Antibody mutations at the surface of ribonuclease VapC

Target, bacterial ribonuclease VapC: MYLLDTNILSELRRPKPHGAVLAWLEGVADTDLYLSAVTVGEIQAGIEITRRQDAAKAAEIEAWLDAVVETRHVLPMDGRVFREWARLMHGKPDTLIEDAMIAATARVHGLTVVTRNIRDFQSFGVPLLDPFKTE

Starting antibody Fv: VH: QVQLVQSGAEVKKPGASVKVSCKASGYSLTGYYINWMRQAPGQGLEWMGWINAYNGKTTYADKFQGRVTFTLDTSISTAYMELSRLRSDDTAVYYCAREEPLTPGPRFYWGQGTLVTVSS VL: DVVMTQSPLSLPVTLGQPASISCRSSQSLSRSKEYTYLHWYLQKPGQSPQLLIYLASNRASGVPDRFSGSGSGTDFTLKISRVEAEDVGVYYCMQSLQLPYTFGQGTKLEIK

The predicted pose of the binder on its target:
Amino acid sequence: MYLLDTNILSELRRPKPHGAVLAWLEGVADTDLYLSAVTVGEIQAGIEITRRQDAAKAAEIEAWLDAVVETRHVLPMDGRVFREWARLMHGKPDTLIEDAMIAATARVHGLTVVTRNIRDFQSFGVPLLDPFKTE
Amino acid sequence: QVQLVQSGAEVKKPGASVKVSCKASGYSLTGYYINWMRQAPGQGLEWMGWINAYNGKTTYADKFQGRVTFTLDTSISTAYMELSRLRSDDTAVYYCAREEPLTPGPRFYWGQGTLVTVSS
Amino acid sequence: DVVMTQSPLSLPVTLGQPASISCRSSQSLSRSKEYTYLHWYLQKPGQSPQLLIYLASNRASGVPDRFSGSGSGTDFTLKISRVEAEDVGVYYCMQSLQLPYTFGQGTKLEIK
């Protein structure tokens, strides 16, 4: 059961994603893939920045995000997740706010965080997988 | 490795209906668009529409609107296409194809096809 | 609907020689410079279609490097640098810019 970090979705959106990430995705059962509402929000924020510079590109990314969210489980930030987030953030720098939200979602739902950024998640005590380093 | 296994060939009379099944082996259909295409003998490929296997929402090509229905049975990882009021020009091989939405542009993985013959 | 037109419709070729297939769309298959929604499929005799090239120029997994795709806008080309016996079949271009998805008429490649 996997929770995809934002950097994995961004990789998959590239015209030619990294081969190890694609191979990992092909081996995973689709019912095992989850997204965080935090990730959806982060991508939408990037879309709004892009829209001011290139409206056609923003619309293209937005159509892709629409298809992703209508075909996947998107886990919300509810009170249970925010309580876990607060526990994880205690004594941590603000630069980890979003990563702690993803980690909290994973802890509440018993998921493995799939990310390239292993170092940023190690202090949260969640299972981690870096698909760039899987065969 | 995903395999899509379709039901066997069928012979139908004009005016009848046909229901073709498409079963995913080794994976759930959830998280994909299941597309349906057909290919008349000696002809090219024609897209009939899709079903979103997560939420059941359908989109039909205008040519088939009102005659075709896509359904799912997620408990057995099976998609169905039903075409009603068959005509002789509906004779074709019917394909299901899985489309992954996480990457841009469809990378279809096709079933083996189902021949439907409509003759009197 | 986006009309896809292939040329030639029949392509006899000698083993080991190059082959080239053209596809033209009735409108641009790009919204931005990042993606071109044009794909190539091969249907070998008695088989279902298999993906060769996606997004105009990217080879699908397991496709030999003798296959290449190019083009942008409305004009696209599939090239085979050296035709082999297993390349026999019907080649289709397909657009995914908008629904309905549409295919070219097909190009039948044969060894002569």

The site is mostly helices and loops. VH meets the target's Glu70 to His73 stretch and reaches a hydrophobic patch around Leu12, Leu25 and Val68, while VL faces Arg13, Pro15, Lys57 and Glu60. Antibody residues are marked VH or VL and numbered sequentially along each chain; unmarked residues belong to the target. Every structure and binding effect described here is computed, not measured.

Variant 1. What does VH p.Arg107Tyr + VL p.Tyr35Phe do to target engagement? VH Arg107 grazes Pro15, Pro17 and Leu22. VL Tyr35 hydrogen-bonds to Arg13's backbone and side chain and rests against Pro15 and Glu60.

Result: Predicted engagement is far weaker than at the start, with no reliable pose. Losing either the arginine or the tyrosine hydroxyl could be responsible.

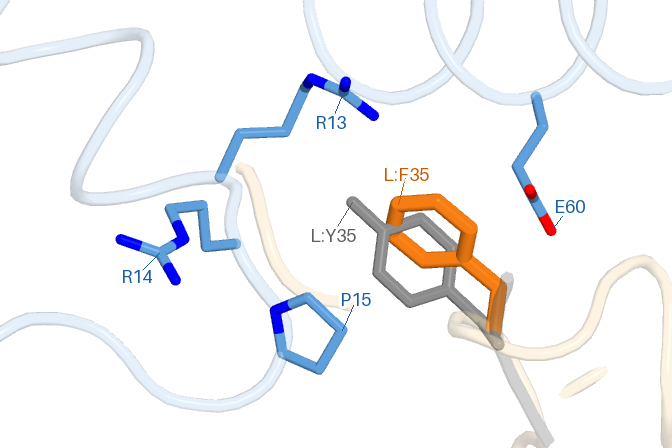
VL p.Tyr35Phe overlaid on the earlier pose, with the old side chain gray, the new one orange, and target Arg13, Pro15 and Glu60 blue. Throughout, dashed lines are the polar contacts of just the one model drawn; only those that persist from model to model count as bonds in the text.

Variant 2. Is VL p.Tyr35Gly + VL p.Tyr54Pro an improvement or a regression? VL Tyr35 holds Arg13, Pro15 and Glu60, while framework VL Tyr54 skims Pro15, Lys16 and Pro17.

Result: A large predicted regression. No convincing complex forms. Glycine removes a packing ring and proline may distort the framework, so either could contribute.

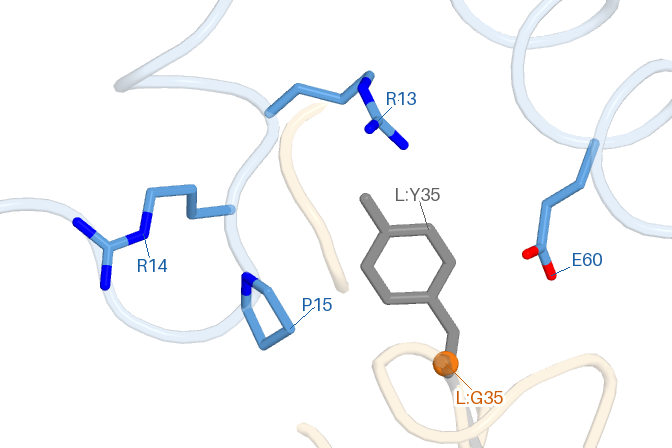
VL p.Tyr35Gly overlaid on the earlier pose, beside target Arg13, Pro15 and Glu60.

Variant 3. True or false: VL p.Tyr37Ile weakens predicted binding? The tyrosine packs against Glu60 and hydrogen-bonds to it.

Result: True, by a wide margin. The antibody's placement becomes uncertain, plausibly because isoleucine is shorter and offers the carboxylate no hydrogen bond.

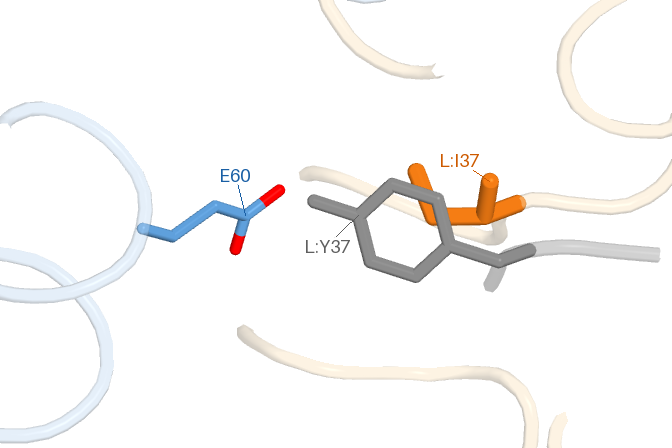
VL p.Tyr37Ile beside target Glu60.

Variant 4. How does engagement respond to VH p.Glu100Asn, which replaces a glutamate salt-bridged to Arg72?

Result: Predicted engagement is far stronger, and this becomes the best design so far. VH Asn100 hydrogen-bonds to Arg72. Backbone hydrogen bonds appear from VH Gly31 to Thr71 and VH Pro101 to Trp64, and VH Val2 meets Ala29, although VH Tyr32 leaves Asp30. With acidic Asp30 nearby, a neutral amide may be easier to bury than a negative charge.

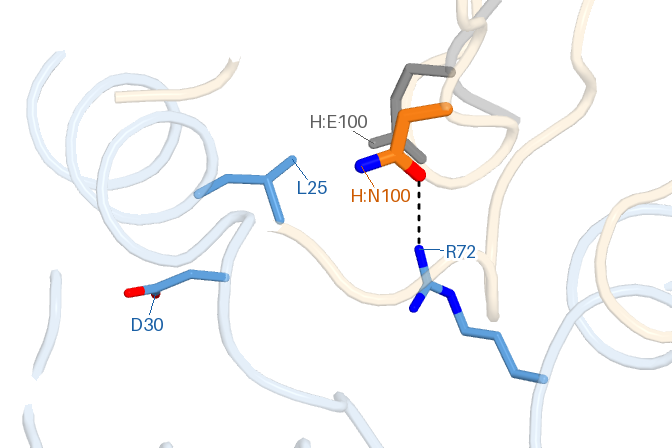
VH p.Glu100Asn among target Leu25, Asp30 and Arg72.

Variant 5. Does VH p.Arg107Phe + VL p.Arg31Leu improve on the best design so far or fall behind? VH Arg107 now forms a salt bridge with Glu26, and VL Arg31 brushes Ala56 and Glu60.

Result: It is predicted to fall far behind, without a dependable pose. Both variants with an aromatic at VH 107 fare badly, suggesting that the arginine matters, though neither isolates it.

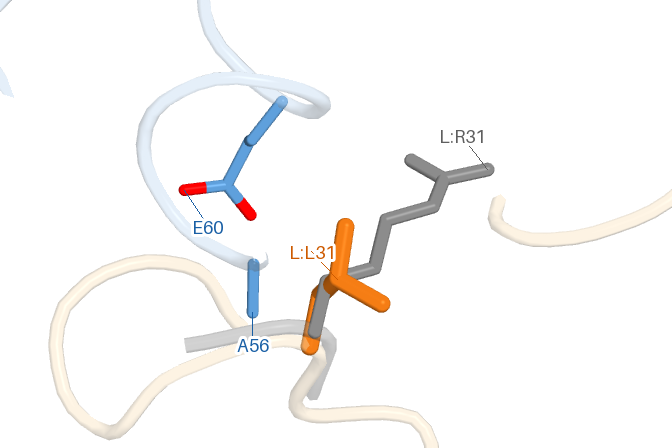
VL p.Arg31Leu overlaid on the earlier pose, near target Ala56 and Glu60.

Variant 6. True or false: with VH p.Tyr32Ile + VH p.Asn55His, the antibody is expected to bind less well? VH Tyr32 lightly touches Ala29 and Thr71, as VH Asn55 does Glu70.

Result: True, far less well. VH Ile32 packs against Asp30, VH His55 packs and hydrogen-bonds with Glu70, and VH Ser28 reaches Thr31. Packing is lost between VH Val2 and Ala29 and between VL Tyr37 and Glu60. These contacts do not readily explain so large a drop.

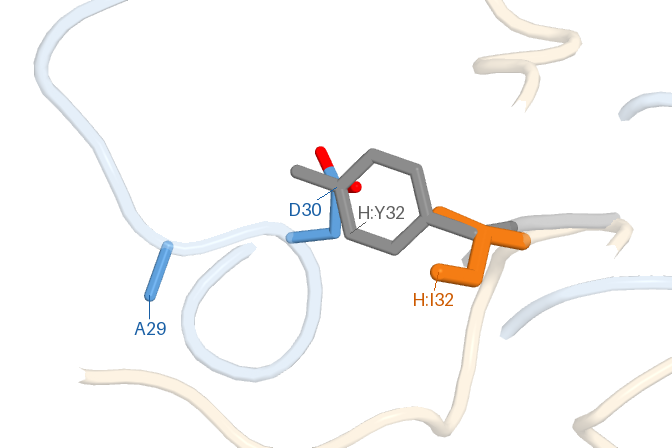
VH p.Tyr32Ile beside target Ala29 and Asp30.

Variant 7. What consequence does VH p.Ala53Gly + VH p.Thr103Ile have for engagement? VH Ala53 has no lasting target contact, and VH Thr103 lies against Leu12.

Result: Engagement is predicted to strengthen, and both mutations are kept. VH Ile103 packs against Leu25, VH Gly53 still lacks a steady partner, and VH Asn100 loses its bond to Arg72. Isoleucine may suit the hydrophobic patch better, but glycine could also help by altering its loop.

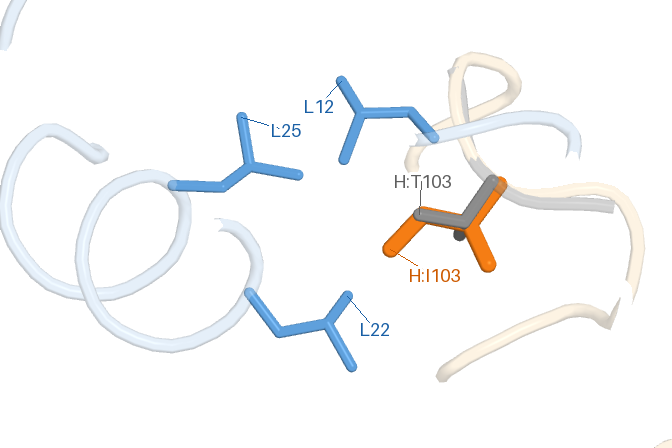
VH p.Thr103Ile among target Leu12, Leu22 and Leu25.

Variant 8. Is VH p.Leu102Asp + VL p.Ser32Thr an improvement or a regression? VH Leu102 nestles among Leu4, Leu12, Val68 and Arg72, its backbone hydrogen-bonded to Trp64. VL Ser32 touches Ala56 and Lys57 and hydrogen-bonds to Glu60.

Result: A severe predicted regression, leaving no trustworthy pose. Burying a charge among hydrophobic residues is the likelier cause, although threonine's extra methyl could also crowd its neighbours.

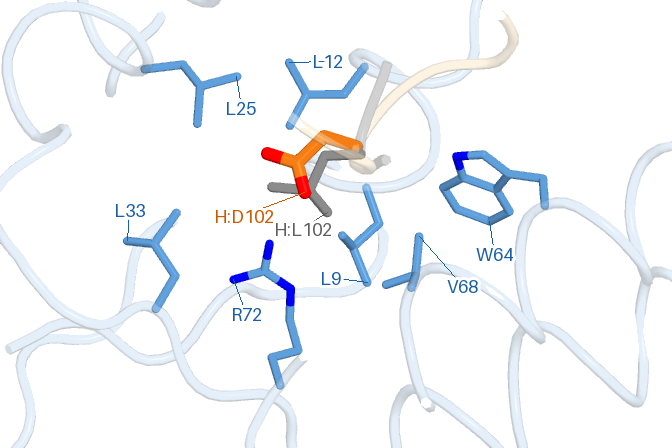
VH p.Leu102Asp overlaid on the earlier pose, among target Leu12, Trp64, Val68 and Arg72.

Variant 9. True or false: VH p.Ser28Asp + VL p.Tyr35Trp lowers predicted binding? VH Ser28 hydrogen-bonds to Asp32, while VL Tyr35 bonds to Arg13 and packs against Pro15 and Glu60.

Result: True, sharply. VH Asp28 makes no stable contact, perhaps repelled by Asp32. The bulkier VL Trp35 covers Arg13, Arg14 and Pro15 without tyrosine's hydrogen bonds. VH Asn100 regains Arg72, but VH Asn52 stops packing against Thr71, and VL Ser32 against Ala56.

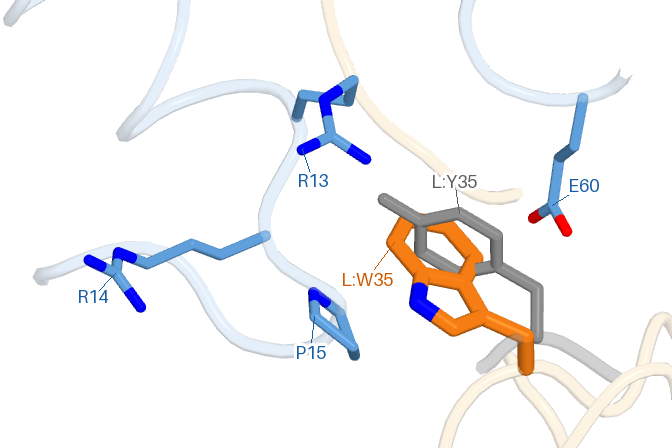
VL p.Tyr35Trp beside target Arg13, Arg14, Pro15 and Glu60.

Variant 10. What happens to engagement with VH p.Ser28Thr, which replaces the serine bonded to Asp32?

Result: Little change is predicted, and the mutation is not kept. Threonine retains the bond, presumably through its hydroxyl, packs against Asp32 and adds a backbone hydrogen bond with Ala29. VH Asn100 bonds to Arg72 and VL Asn58 meets Lys16, yet the added contacts bring no clear benefit.

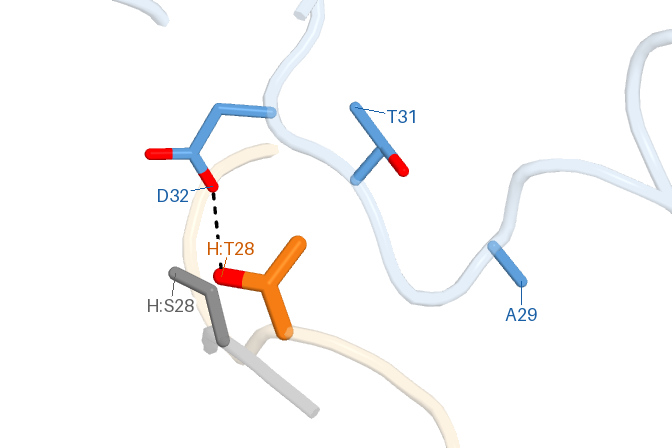
VH p.Ser28Thr beside target Ala29, Thr31 and Asp32.

Variant 11. Is VL p.Leu55Ile an improvement or a regression, given that the leucine rests on Pro15?

Result: Neither; predicted binding is on par, and leucine stays. Isoleucine also rests on Pro15, so this contact appears to accept either shape.

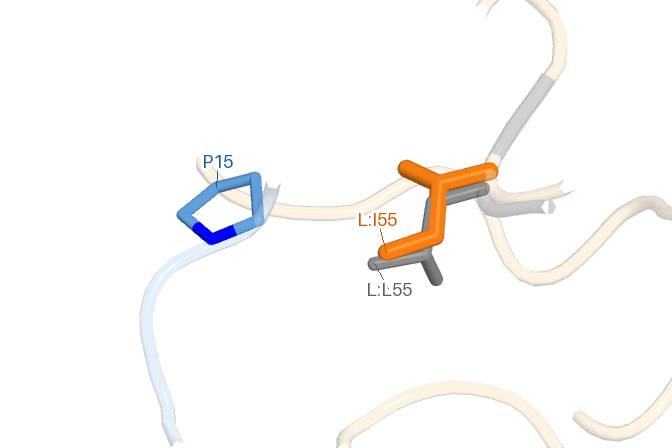
VL p.Leu55Ile beside target Pro15.

Variant 12. True or false: VH p.Ile103Thr + VL p.Tyr35Phe weakens modelled binding? VH Ile103 touches Leu25, and VL Tyr35 bonds to Arg13 and contacts Pro15 and Glu60.

Result: False; it is about equal, and neither change is adopted. VH Thr103 returns to Leu12, and VL Phe35 packs against Arg13 and Pro15. VH Asn100 regains Arg72, while VL Glu34 loses its salt bridge to Lys57. The tyrosine hydroxyl seems dispensable, pointing to VH p.Arg107Tyr as the trouble in variant 1.

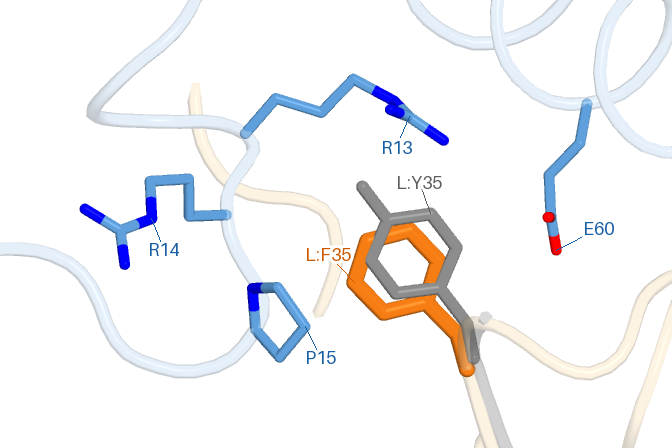
VL p.Tyr35Phe beside target Arg13, Pro15 and Glu60.

Variant 13. How does VH p.Ser28Thr + VL p.Arg31Leu affect engagement? VH Ser28 bonds to Asp32, and VL Arg31 now leans on Glu60.

Result: Predicted engagement is about the same, and the pair is set aside. VH Thr28 bonds to Ala29 and Asp32 and touches Asp30, while VL Leu31 keeps the Glu60 contact. Hydrogen bonds form from VH Asn100 to Arg72 and VL Tyr54 to Pro15's backbone, but VH Tyr27 leaves Asp30 and VL Tyr35 leaves Glu60. Leucine's apparent acceptance here implicates VH p.Arg107Phe in variant 5.

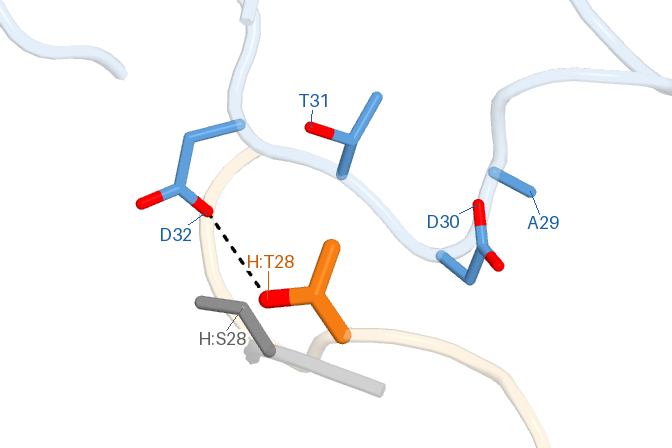
VH p.Ser28Thr beside target Ala29, Asp30 and Asp32.

Variant 14. Is VH p.Tyr27Trp + VH p.Tyr33Ala a step forward or back? VH Tyr27 lies against Ala29 and Asp30, and VH Tyr33 hydrogen-bonds to Glu70 and packs against Thr71.

Result: A long step back in predicted binding, with no credible pose. Alanine cannot replace tyrosine's ring or hydroxyl, and tryptophan may be too bulky; their effects cannot be separated.

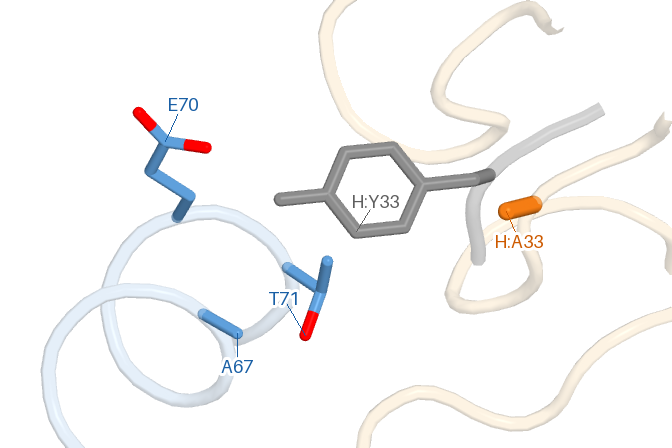
VH p.Tyr33Ala beside target Ala67, Glu70 and Thr71.

Variant 15. True or false: VH p.Tyr33Thr + VL p.Tyr35Arg reduces expected binding? VH Tyr33 engages Glu70 and Thr71, and VL Tyr35 engages Arg13, Pro15 and Glu60.

Result: True, greatly. The complex cannot be modelled reliably. Threonine probably falls short of Glu70, and the new arginine may repel Arg13.

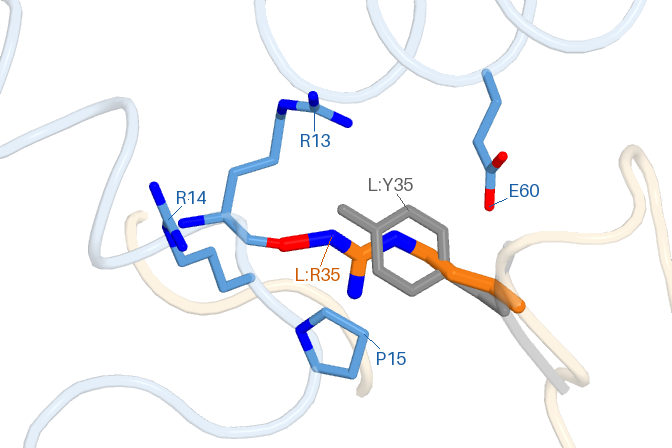
VL p.Tyr35Arg beside target Arg13, Arg14, Pro15 and Glu60.

Variant 16. What does VH p.Gly105Phe + VL p.Tyr35Phe mean for engagement? VH Gly105 has no persistent target contact, while VL Tyr35 bonds to Arg13 and touches Pro15 and Glu60.

Result: Stronger engagement is predicted, and both mutations are kept. VL Phe35 packs against Arg13 and Pro15, VL Tyr54 bonds to Pro15's backbone, and VL Asn58 meets Lys16, though VL Glu34 loses Lys57. VH Phe105 makes no steady contact. It may help indirectly by shaping its loop, but it is never tested alone.

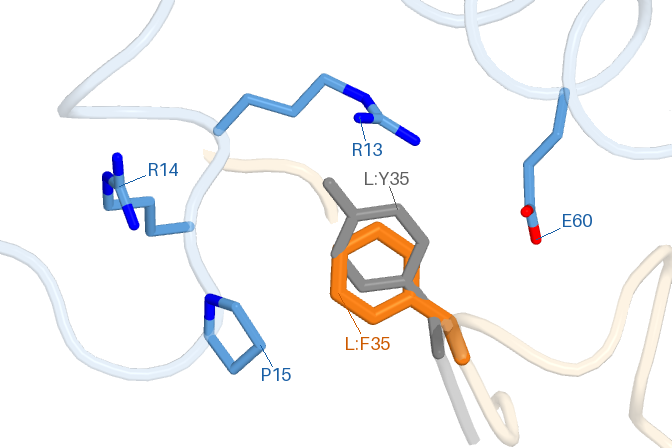
VL p.Tyr35Phe near target Arg13, Pro15 and Glu60.

Variant 17. Is VH p.Tyr32Lys an improvement or a regression, given that the tyrosine only grazes Ala29 and Thr71?

Result: A predicted regression, so tyrosine stays. Lysine packs and forms a salt bridge with Asp30, and VH Leu102 gains Leu25. However, VH Tyr27 loses Ala29 and Asp30, and VH Ser28 loses Asp32. Together with variant 6, this suggests that the tyrosine supports its loop's shape.

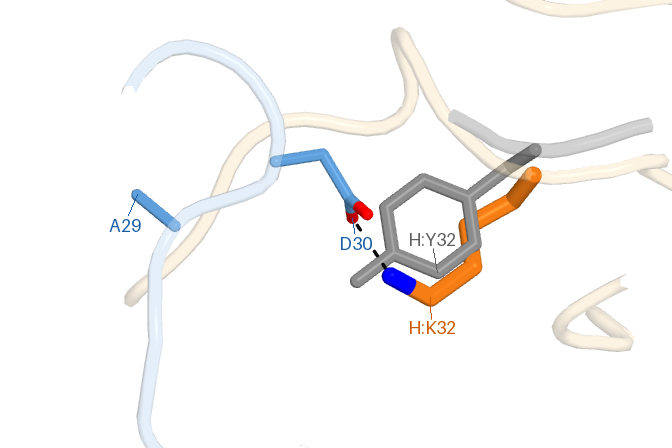
VH p.Tyr32Lys beside target Ala29 and Asp30.

The best design overall is variant 16, which is predicted to bind far better than the start. It carries VH p.Ala53Gly + VH p.Glu100Asn + VH p.Thr103Ile + VH p.Gly105Phe + VL p.Tyr35Phe.

Its sequence: VH: QVQLVQSGAEVKKPGASVKVSCKASGYSLTGYYINWMRQAPGQGLEWMGWINGYNGKTTYADKFQGRVTFTLDTSISTAYMELSRLRSDDTAVYYCARENPLIPFPRFYWGQGTLVTVSS VL: DVVMTQSPLSLPVTLGQPASISCRSSQSLSRSKEFTYLHWYLQKPGQSPQLLIYLASNRASGVPDRFSGSGSGTDFTLKISRVEAEDVGVYYCMQSLQLPYTFGQGTKLEIK

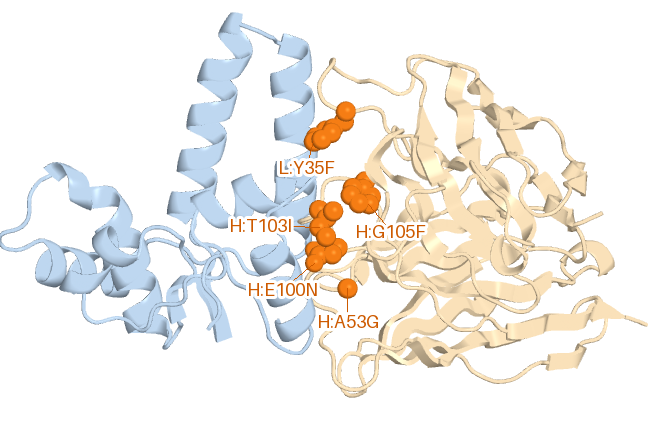
The final complex, with the target pale blue, the antibody pale orange and side chains that differ from the start as orange spheres.

At the centre of the site, the predictions favor neutral asparagine over glutamate at VH 100, facing Arg72, the only gain traced to a single mutation. Paired mutations also support hydrophobic VH Leu102 and VH Ile103 against the Leu12 and Leu25 patch, and positive VH Arg107 near Glu26. VH Gly53 and VH Phe105 accompany gains without steady target contacts.

Around that centre, they favor tyrosine at VL 37 for Glu60, at VH 32, and probably at VH 33 for Glu70 and Thr71. VL 35 suits phenylalanine or tyrosine against Arg13 and Pro15, VH 28 serine or threonine beside Asp32, and VL 55 leucine or isoleucine on Pro15.

The predictions disfavor variants that put acids at VH 28 or VH 102, aromatics at VH 107, small residues at VH 33, or glycine, arginine or tryptophan at VL 35, although all these come with a second mutation. An added contact, even a salt bridge, does not by itself improve predicted binding.